Fitting a nanobody to 6-carboxy-5,6,7,8-tetrahydropterin synthase

The target is 6-carboxy-5,6,7,8-tetrahydropterin synthase from Phycisphaerae, and the sequence used here may cover just one domain of it. The site is made mostly of loops, bordered by short stretches of helix and strand. The binder is a nanobody, a single antibody domain with three variable loops, CDR1 to CDR3, on a supporting framework. Every structure and binding outcome here comes from computation rather than experiment.

Target sequence: MDGPLSYTRNMFELEVSHRFSAAHAVTVGGVREELHGHDWRVTVTVRGPRLDEEDLLVDFHVVETSLKDVVAPFSGRTINGVPPFDRLHPTAERIAEHVATRLDPTIPEGCEIASVAVEEAPGCIARWLPAPK

Starting nanobody: EVQLQESGGGLVQAGGSLRLSCAASGSTFSLNTFGWYRQAPGKQREVVAVILADDIPAYVDSVKGRFTISRDNAKNTVYLQMNSLKPEDTAVYYCNVQSVRDPDYDEWGKGTLVTVSS

The two are predicted to dock like this:
């Protein structure tokens, strides 16, 4: 009922968000849209079953710094000019996938990225999820 | 790597035209993405137009049909032709380059002031 053993089967999650301003142009229905600026919000969820000796899943600052570094090439700029978006359409879905791919090597063993959410505008969110195991 | 110098700004009456130039120095000019951005007093810097490494331009809605971005690889220069200027176009205009080979690399010019009088 109480005590540490009742918690050993739980998963823990840590969520980190970062906002940046950037412009993009996408193609919809074969028609290239105009260049639009957005205030983007990227949220990464990391999960794992175990805490360390200081009762932490991971250090928030490490995840936050990694996330900032991944999106820094977009910040204040046009995403269409930044690889891989010189070849791919910079949709919210593809940006979420890019962030997940770039962050994955920075996540400690025993933890995983549970999701990456990219909000292009209020209420307009694309979410990357890992494949089911 | 690349150094940028803007020119062509000035004072112009509404409805007039200006051509901004951005001279780039360095290797591999044609492999980079260039953009024009502007910052009005008290506002955040905003994108105006970009030209990708394969010469595909894109514009924000507020300037489409009035502004044209182009590049001259022989002169290592990017241009912004601004027609039908409005007082709302008053800003410092900055040239920017983004490297296709190094996504963390960018450079900004020092800016050129455009003032559109009514």
């Amino acid at each position: 009922m109480d005590g540490p053993l009742s918690y050993t089967r739980n998963m823990f999650e840590l969520e980190v968000s970062h906002r940046f301003s950037a412009a993009h142009a996408v193609t919809v229905g074969g028609v290239r849209e105009e260049l639009h600026g957005h205030d983007w919000r990227v949220t990464v969820t990391v999960r794992g079953p175990r805490l360390d000796e200081e009762d932490l899943l991971v250090d928030f600052h490490v995840v936050e710094t990694s996330l900032k570094d991944v999106v820094a090439p977009f910040s204040g700029r046009t995403i269409n000019g930044v690889p891989p978006f010189d070849r791919l359409h910079p949709t919210a879905e593809r940006i979420a996938e890019h962030v997940a791919t770039r962050l994955d090597p920075t996540i400690p063993e025993g933890c995983e990225i549970a999701s990456v959410a990219v909000e292009e505008a209020p209420g307009c969110i694309a979410r990357w999820l890992p494949a089911p195991k | 790597e690349v150094q940028l110098q803007e020119s062509g700004g000035g004072l112009v009456q509404a409805g007039g035209s200006l051509r901004l130039s951005c001279a780039a120095s360095g290797s591999t000019f044609s492999l980079n993405t260039f953009g024009w951005y502007r910052q009005a007093p008290g506002k955040q810097r905003e994108v105006v137009a970009v030209i990708l490494a394969d010469d595909i331009p894109a514009y924000v809605d507020s300037v489409k049909g009035r502004f044209t971005i182009s590049r001259d690889n022989a002169k290592n220069t990017v241009y912004l032709q601004m027609n039908s200027l409005k007082p709302e176009d008053t800003a410092v205009y900055y040239c920017n380059v983004q490297s296709v080979r190094d996504p963390d690399y960018d450079e900004w010019g020092k800016g050129t002031l455009v003032t559109v009088s009514s």

Residues are numbered sequentially along each chain, not by an antibody convention. At the start, binder Val47, Val50, Ala58 and Val60 gather around target Leu35, and binder Lys64 forms a salt bridge with target Glu34. Binder Tyr37, Gln98 and Asp106 meet target Arg77, with Tyr37 also hydrogen bonding to target Thr78. Each variant makes one swap in the working design, the best so far, and is compared with it.

How would binding shift if the binder took on Ala58Leu in CDR2?

Result: It is predicted to strengthen greatly. Alanine reaches only target Leu35, while leucine keeps that contact and extends to target Asn80. The larger nonpolar side chain probably fills space between two target loops. Leu58 joins the working design.

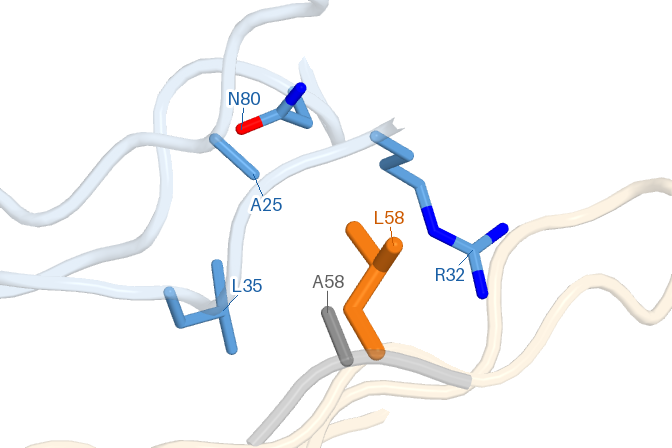
Ala58Leu near target Leu35, Asn80 and Arg32, with the old side chain gray, the new one orange and target residues blue. The close-ups each come from a single predicted structure, whose polar contacts are dashed; the text follows the consensus of the predictions, so the two can differ.

What does Leu52Phe, also in CDR2, do to affinity?

Result: It sharply reduces predicted affinity. Leucine rests against target Asn80, but with phenylalanine the complex cannot be modelled reliably. A rigid ring may be too bulky here, though there are no trustworthy contacts to confirm it. Leu52 stays.

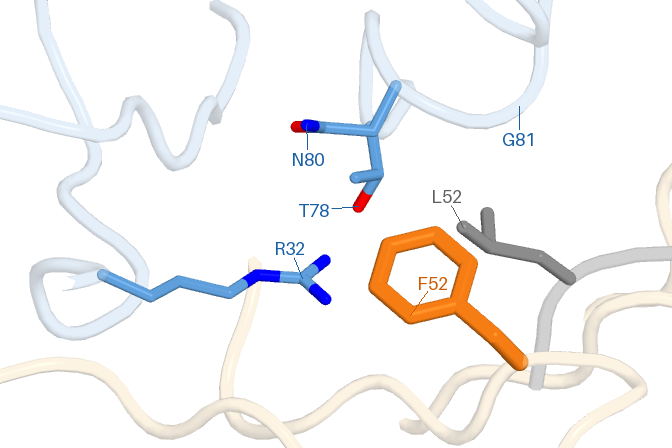
Leu52Phe with target Arg32, Thr78, Asn80 and Gly81.

What impact does Asn96Trp, at the base of CDR3, have on binding strength?

Result: Computed binding strength falls steeply. Asparagine only grazes target Arg77, and tryptophan leaves no dependable binding arrangement. The largest amino acid plausibly needs more room than this spot offers. The swap is dropped.

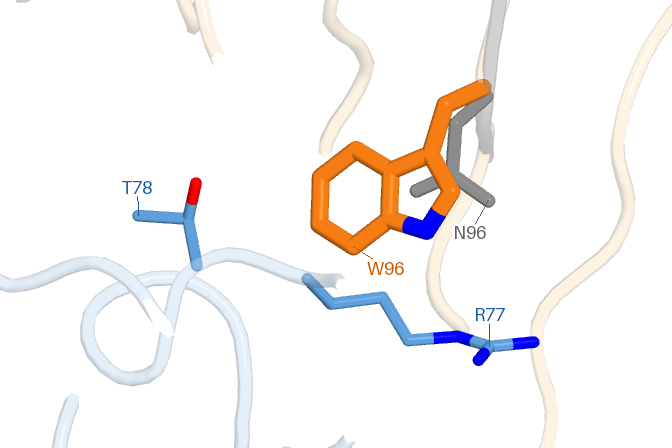
Asn96Trp laid onto the earlier design's pose, beside target Arg77 and Thr78.

Does Val50Ala in CDR2 compromise binding relative to the working design?

Result: Yes, predicted binding is weaker. Valine sits snugly against target Leu35 and Thr78, whereas alanine hardly reaches either. Removing two methyl groups probably leaves a gap in the nonpolar cluster, so Val50 is kept.

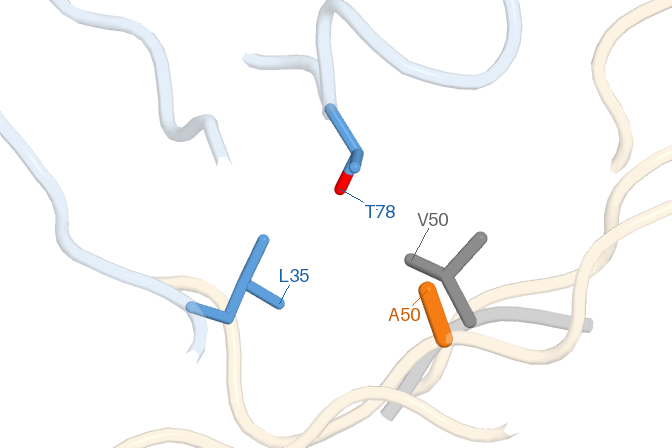
Val50Ala with target Leu35 and Thr78.

How would binding respond to Tyr59Gly in CDR2?

Result: It would probably change little. The binder's main chain at this position hydrogen bonds to the main chain of target Leu35, and glycine makes the same bond. That likely explains why the ring can go at little cost. With no gain, the working design keeps Tyr59.

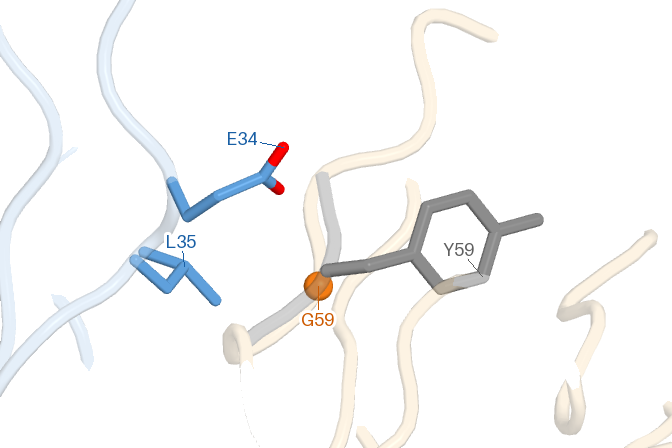
Tyr59Gly with target Glu34 and Leu35.

What does the CDR2 swap Leu52Val do to affinity?

Result: Predicted affinity drops a long way. Valine is one carbon shorter and only brushes target Asn80, which leucine contacts fully. Together with the phenylalanine variant, this suggests that being nonpolar is not enough, and that reach and shape matter too. Leucine remains.

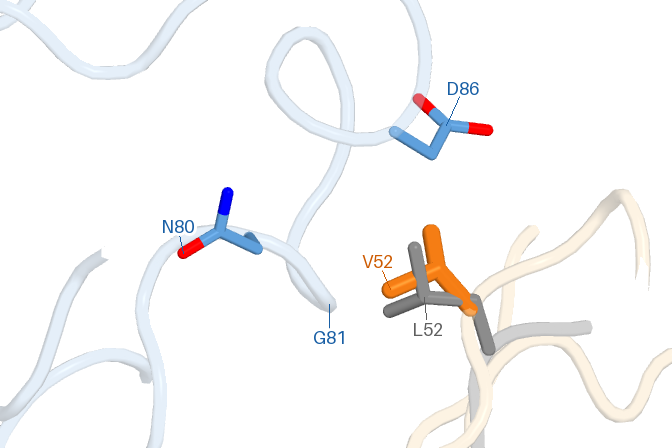
Leu52Val with target Asn80, Gly81 and Asp86.

What is the impact of Gln98Asp in CDR3?

Result: Modelled binding strength decreases. In the working design, glutamine lies against target Arg77 and hydrogen bonds to the backbone of target Thr78. Aspartate makes only glancing contact with those two and with target Gly81 and Val82, and binder Asp106 loses its close packing with Arg77. A negative charge near an arginine sounds attractive, but aspartate is shorter and lacks glutamine's hydrogen bond donor, which may matter more. Gln98 stays.

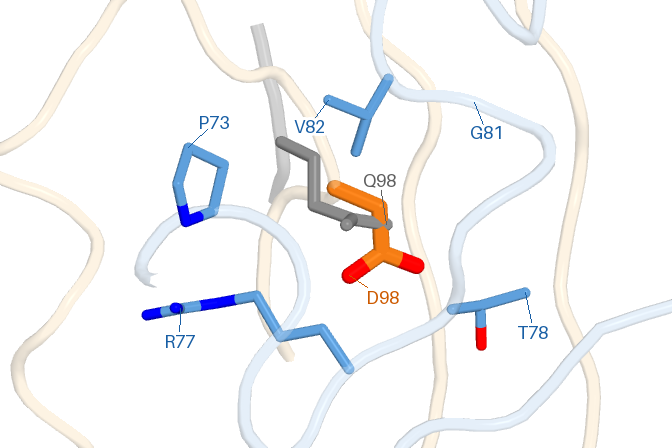
Gln98Asp with target Pro73, Arg77, Thr78, Gly81 and Val82.

Does Asp106Asn in CDR3 compromise binding?

Result: No, it is predicted to roughly match the working design. Aspartate forms a salt bridge with target Arg77. Asparagine, neutral but similar in shape, still nestles against the arginine and hydrogen bonds to it, so a polar partner appears sufficient. Asp106 is retained.

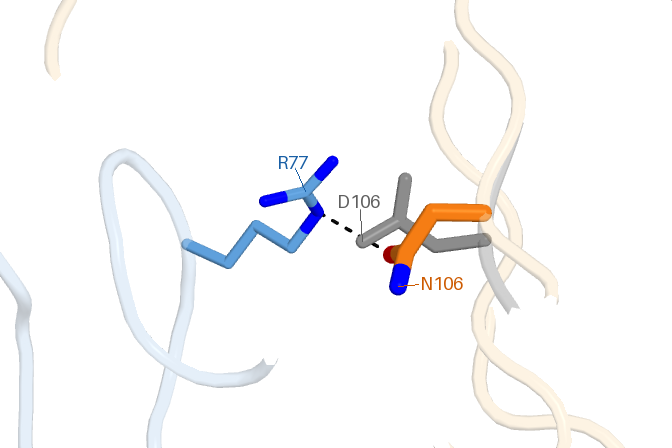
Asp106Asn with target Arg77.

How would binding shift with Leu52Tyr in CDR2?

Result: It would likely weaken greatly. Leucine's contact with target Asn80 gives way to a complex too uncertain to interpret, as happened with phenylalanine. Adding a hydroxyl does not rescue the ring, which supports the idea of a tight shape requirement. Leu52 is kept.

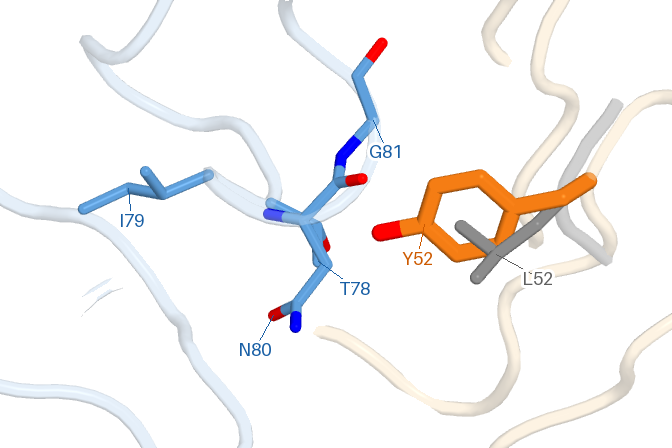
Leu52Tyr laid onto the earlier design's pose, with target Thr78, Ile79, Asn80 and Gly81.

What does Asn96Ala in CDR3 do to affinity?

Result: It lowers predicted affinity by a wide margin. Asparagine's light touch on target Arg77 disappears, and binder Asp106 no longer presses against that arginine. Binder Gln98 and Val100 gain contacts with target Thr78 and Pro83, respectively. These changes do not readily explain so large a loss, although position 96 may help to organize CDR3. The swap is not kept.

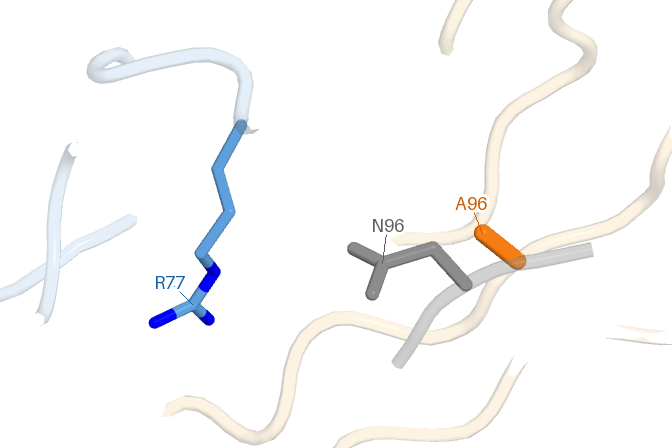
Asn96Ala with target Arg77.

What impact does Thr33Asn in CDR1 have?

Result: Predicted binding strength increases. Threonine only skims target Gly81 in the working design, while asparagine settles against it and hydrogen bonds to its backbone. Glycine has no side chain to shield its main chain, which probably suits an amide partner. Elsewhere, binder Val100 gains contact with target Pro83, and binder Gln98 loses its packing with target Arg77. Asn33 is carried forward alongside Leu58.

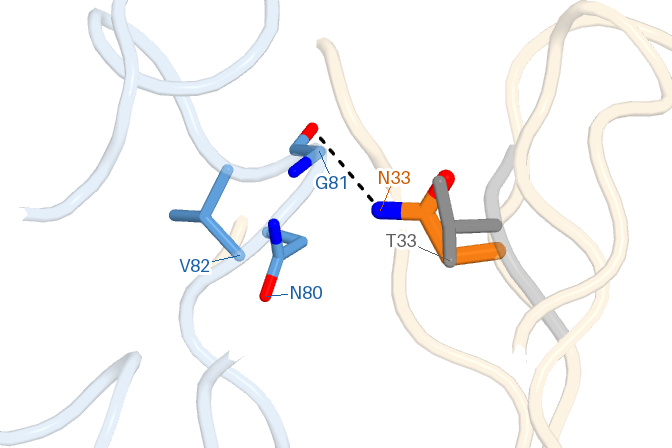
Thr33Asn with target Asn80, Gly81 and Val82.

Does Ile56Glu in CDR2 compromise binding?

Result: No, computed binding is about the same. Isoleucine has no consistent target partner, and glutamate adds a salt bridge with target Arg32. Meanwhile, binder Asp61 comes close to the similarly charged target Glu34. That repulsion may offset the gain, or a salt bridge at the rim may simply be worth little. Ile56 stays.

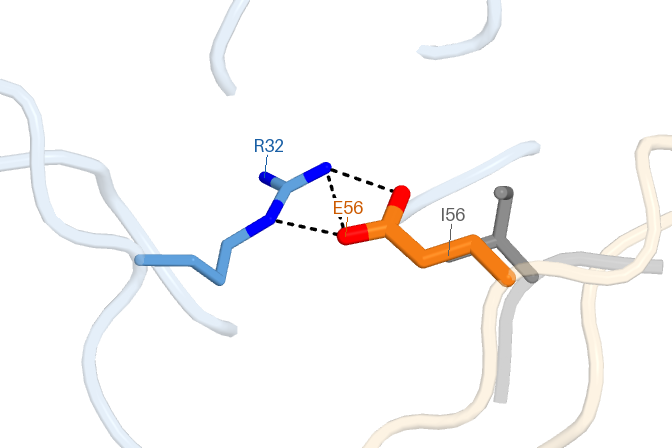
Ile56Glu with target Arg32.

How would binding change if CDR3 took on Val100Tyr?

Result: It is expected to weaken greatly. Tyrosine keeps valine's contact with target Pro83 and also reaches target Asp86, forming a hydrogen bond. However, binder Gln98 loses the hydrogen bond it now makes to the backbone of target Pro73. The ring may push CDR3 out of place, though the contacts alone hardly account for the size of the drop. Val100 remains.

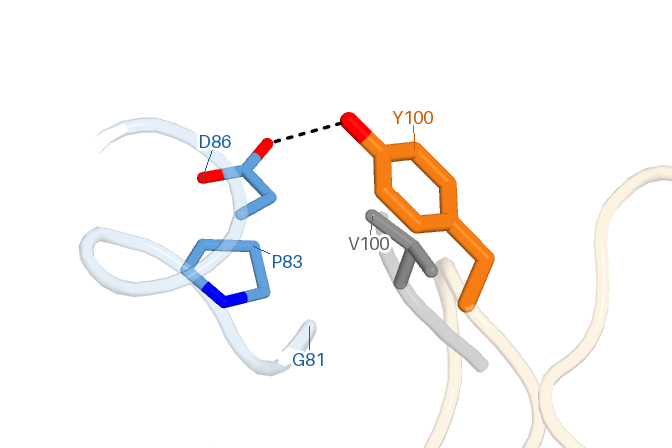
Val100Tyr with target Gly81, Pro83 and Asp86.

What does Val50Leu in CDR2 do to affinity?

Result: It strongly reduces predicted affinity. Valine fits against target Leu35 and Thr78, but leucine yields no credible model of the complex. Since alanine also does worse, the space seems sized for valine. The swap is discarded.

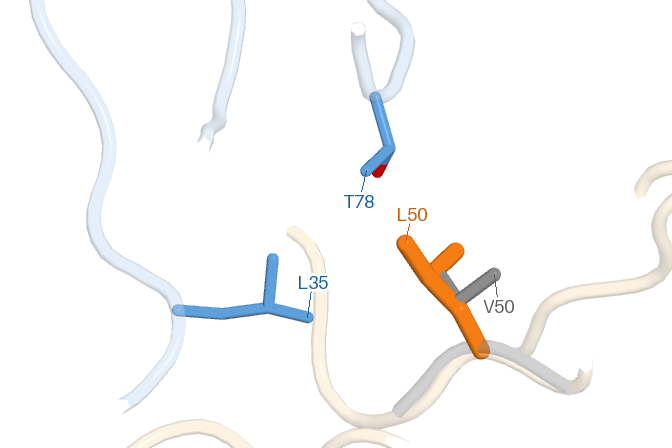
Val50Leu laid onto the earlier design's pose, with target Leu35 and Thr78.

What impact does Asn96His in CDR3 have on binding strength?

Result: Modelled binding strength rises. Asparagine has no lasting target contact in the current working design, whereas histidine lies against target Arg77. Binder Asp106 loses its close packing with that arginine but keeps the salt bridge. A small polar ring may offer reach that alanine lacks without the bulk of tryptophan, though those two were tried before Asn33 was added. His96 is adopted.

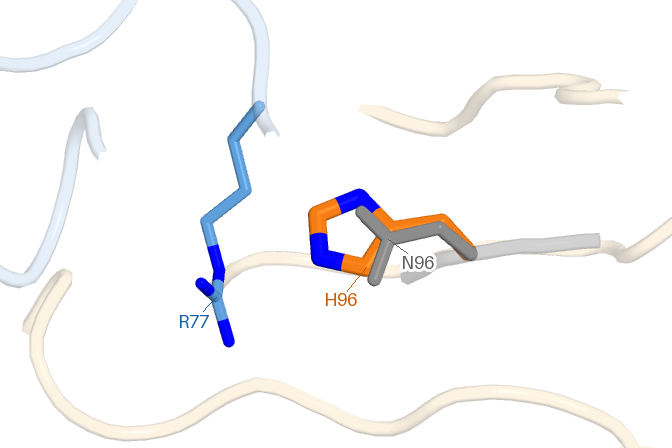
Asn96His with target Arg77.

The best design overall is Thr33Asn/Ala58Leu/Asn96His. It is predicted to bind far better than the starting nanobody, and its interface is modelled with confidence.

Final nanobody: EVQLQESGGGLVQAGGSLRLSCAASGSTFSLNNFGWYRQAPGKQREVVAVILADDIPLYVDSVKGRFTISRDNAKNTVYLQMNSLKPEDTAVYYCHVQSVRDPDYDEWGKGTLVTVSS

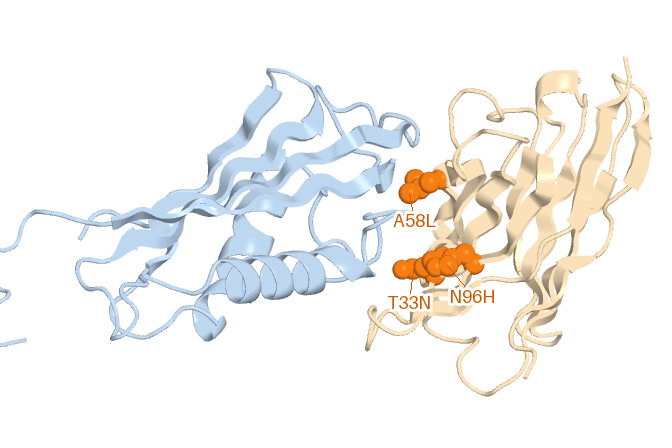
The final complex, with the target pale blue, the binder pale orange and side chains that differ from the start as orange spheres.

So what does this target want from a binder? Around target Leu35 and Asn80, the predictions favor closely sized nonpolar side chains: valine at binder position 50 and leucine at 52 and 58. They favor asparagine at binder 33 for the backbone of target Gly81, histidine at 96 for target Arg77, glutamine at 98 near target Pro73, and compact valine at 100 against target Pro83. Binder 106 accepts aspartate or asparagine, and 59 appears to contribute through its backbone. Binder Tyr37, Val47, Val60 and Lys64 also line the interface, but no variant tests them.

The predictions argue against shrinking binder positions 50, 52, 96 or 98, and against leucine at 50, aromatic rings at 52, tryptophan at 96 or tyrosine at 100. They give no clear reward for a salt bridge to target Arg32, and favor modest additions that reach nearby loop surfaces without crowding them.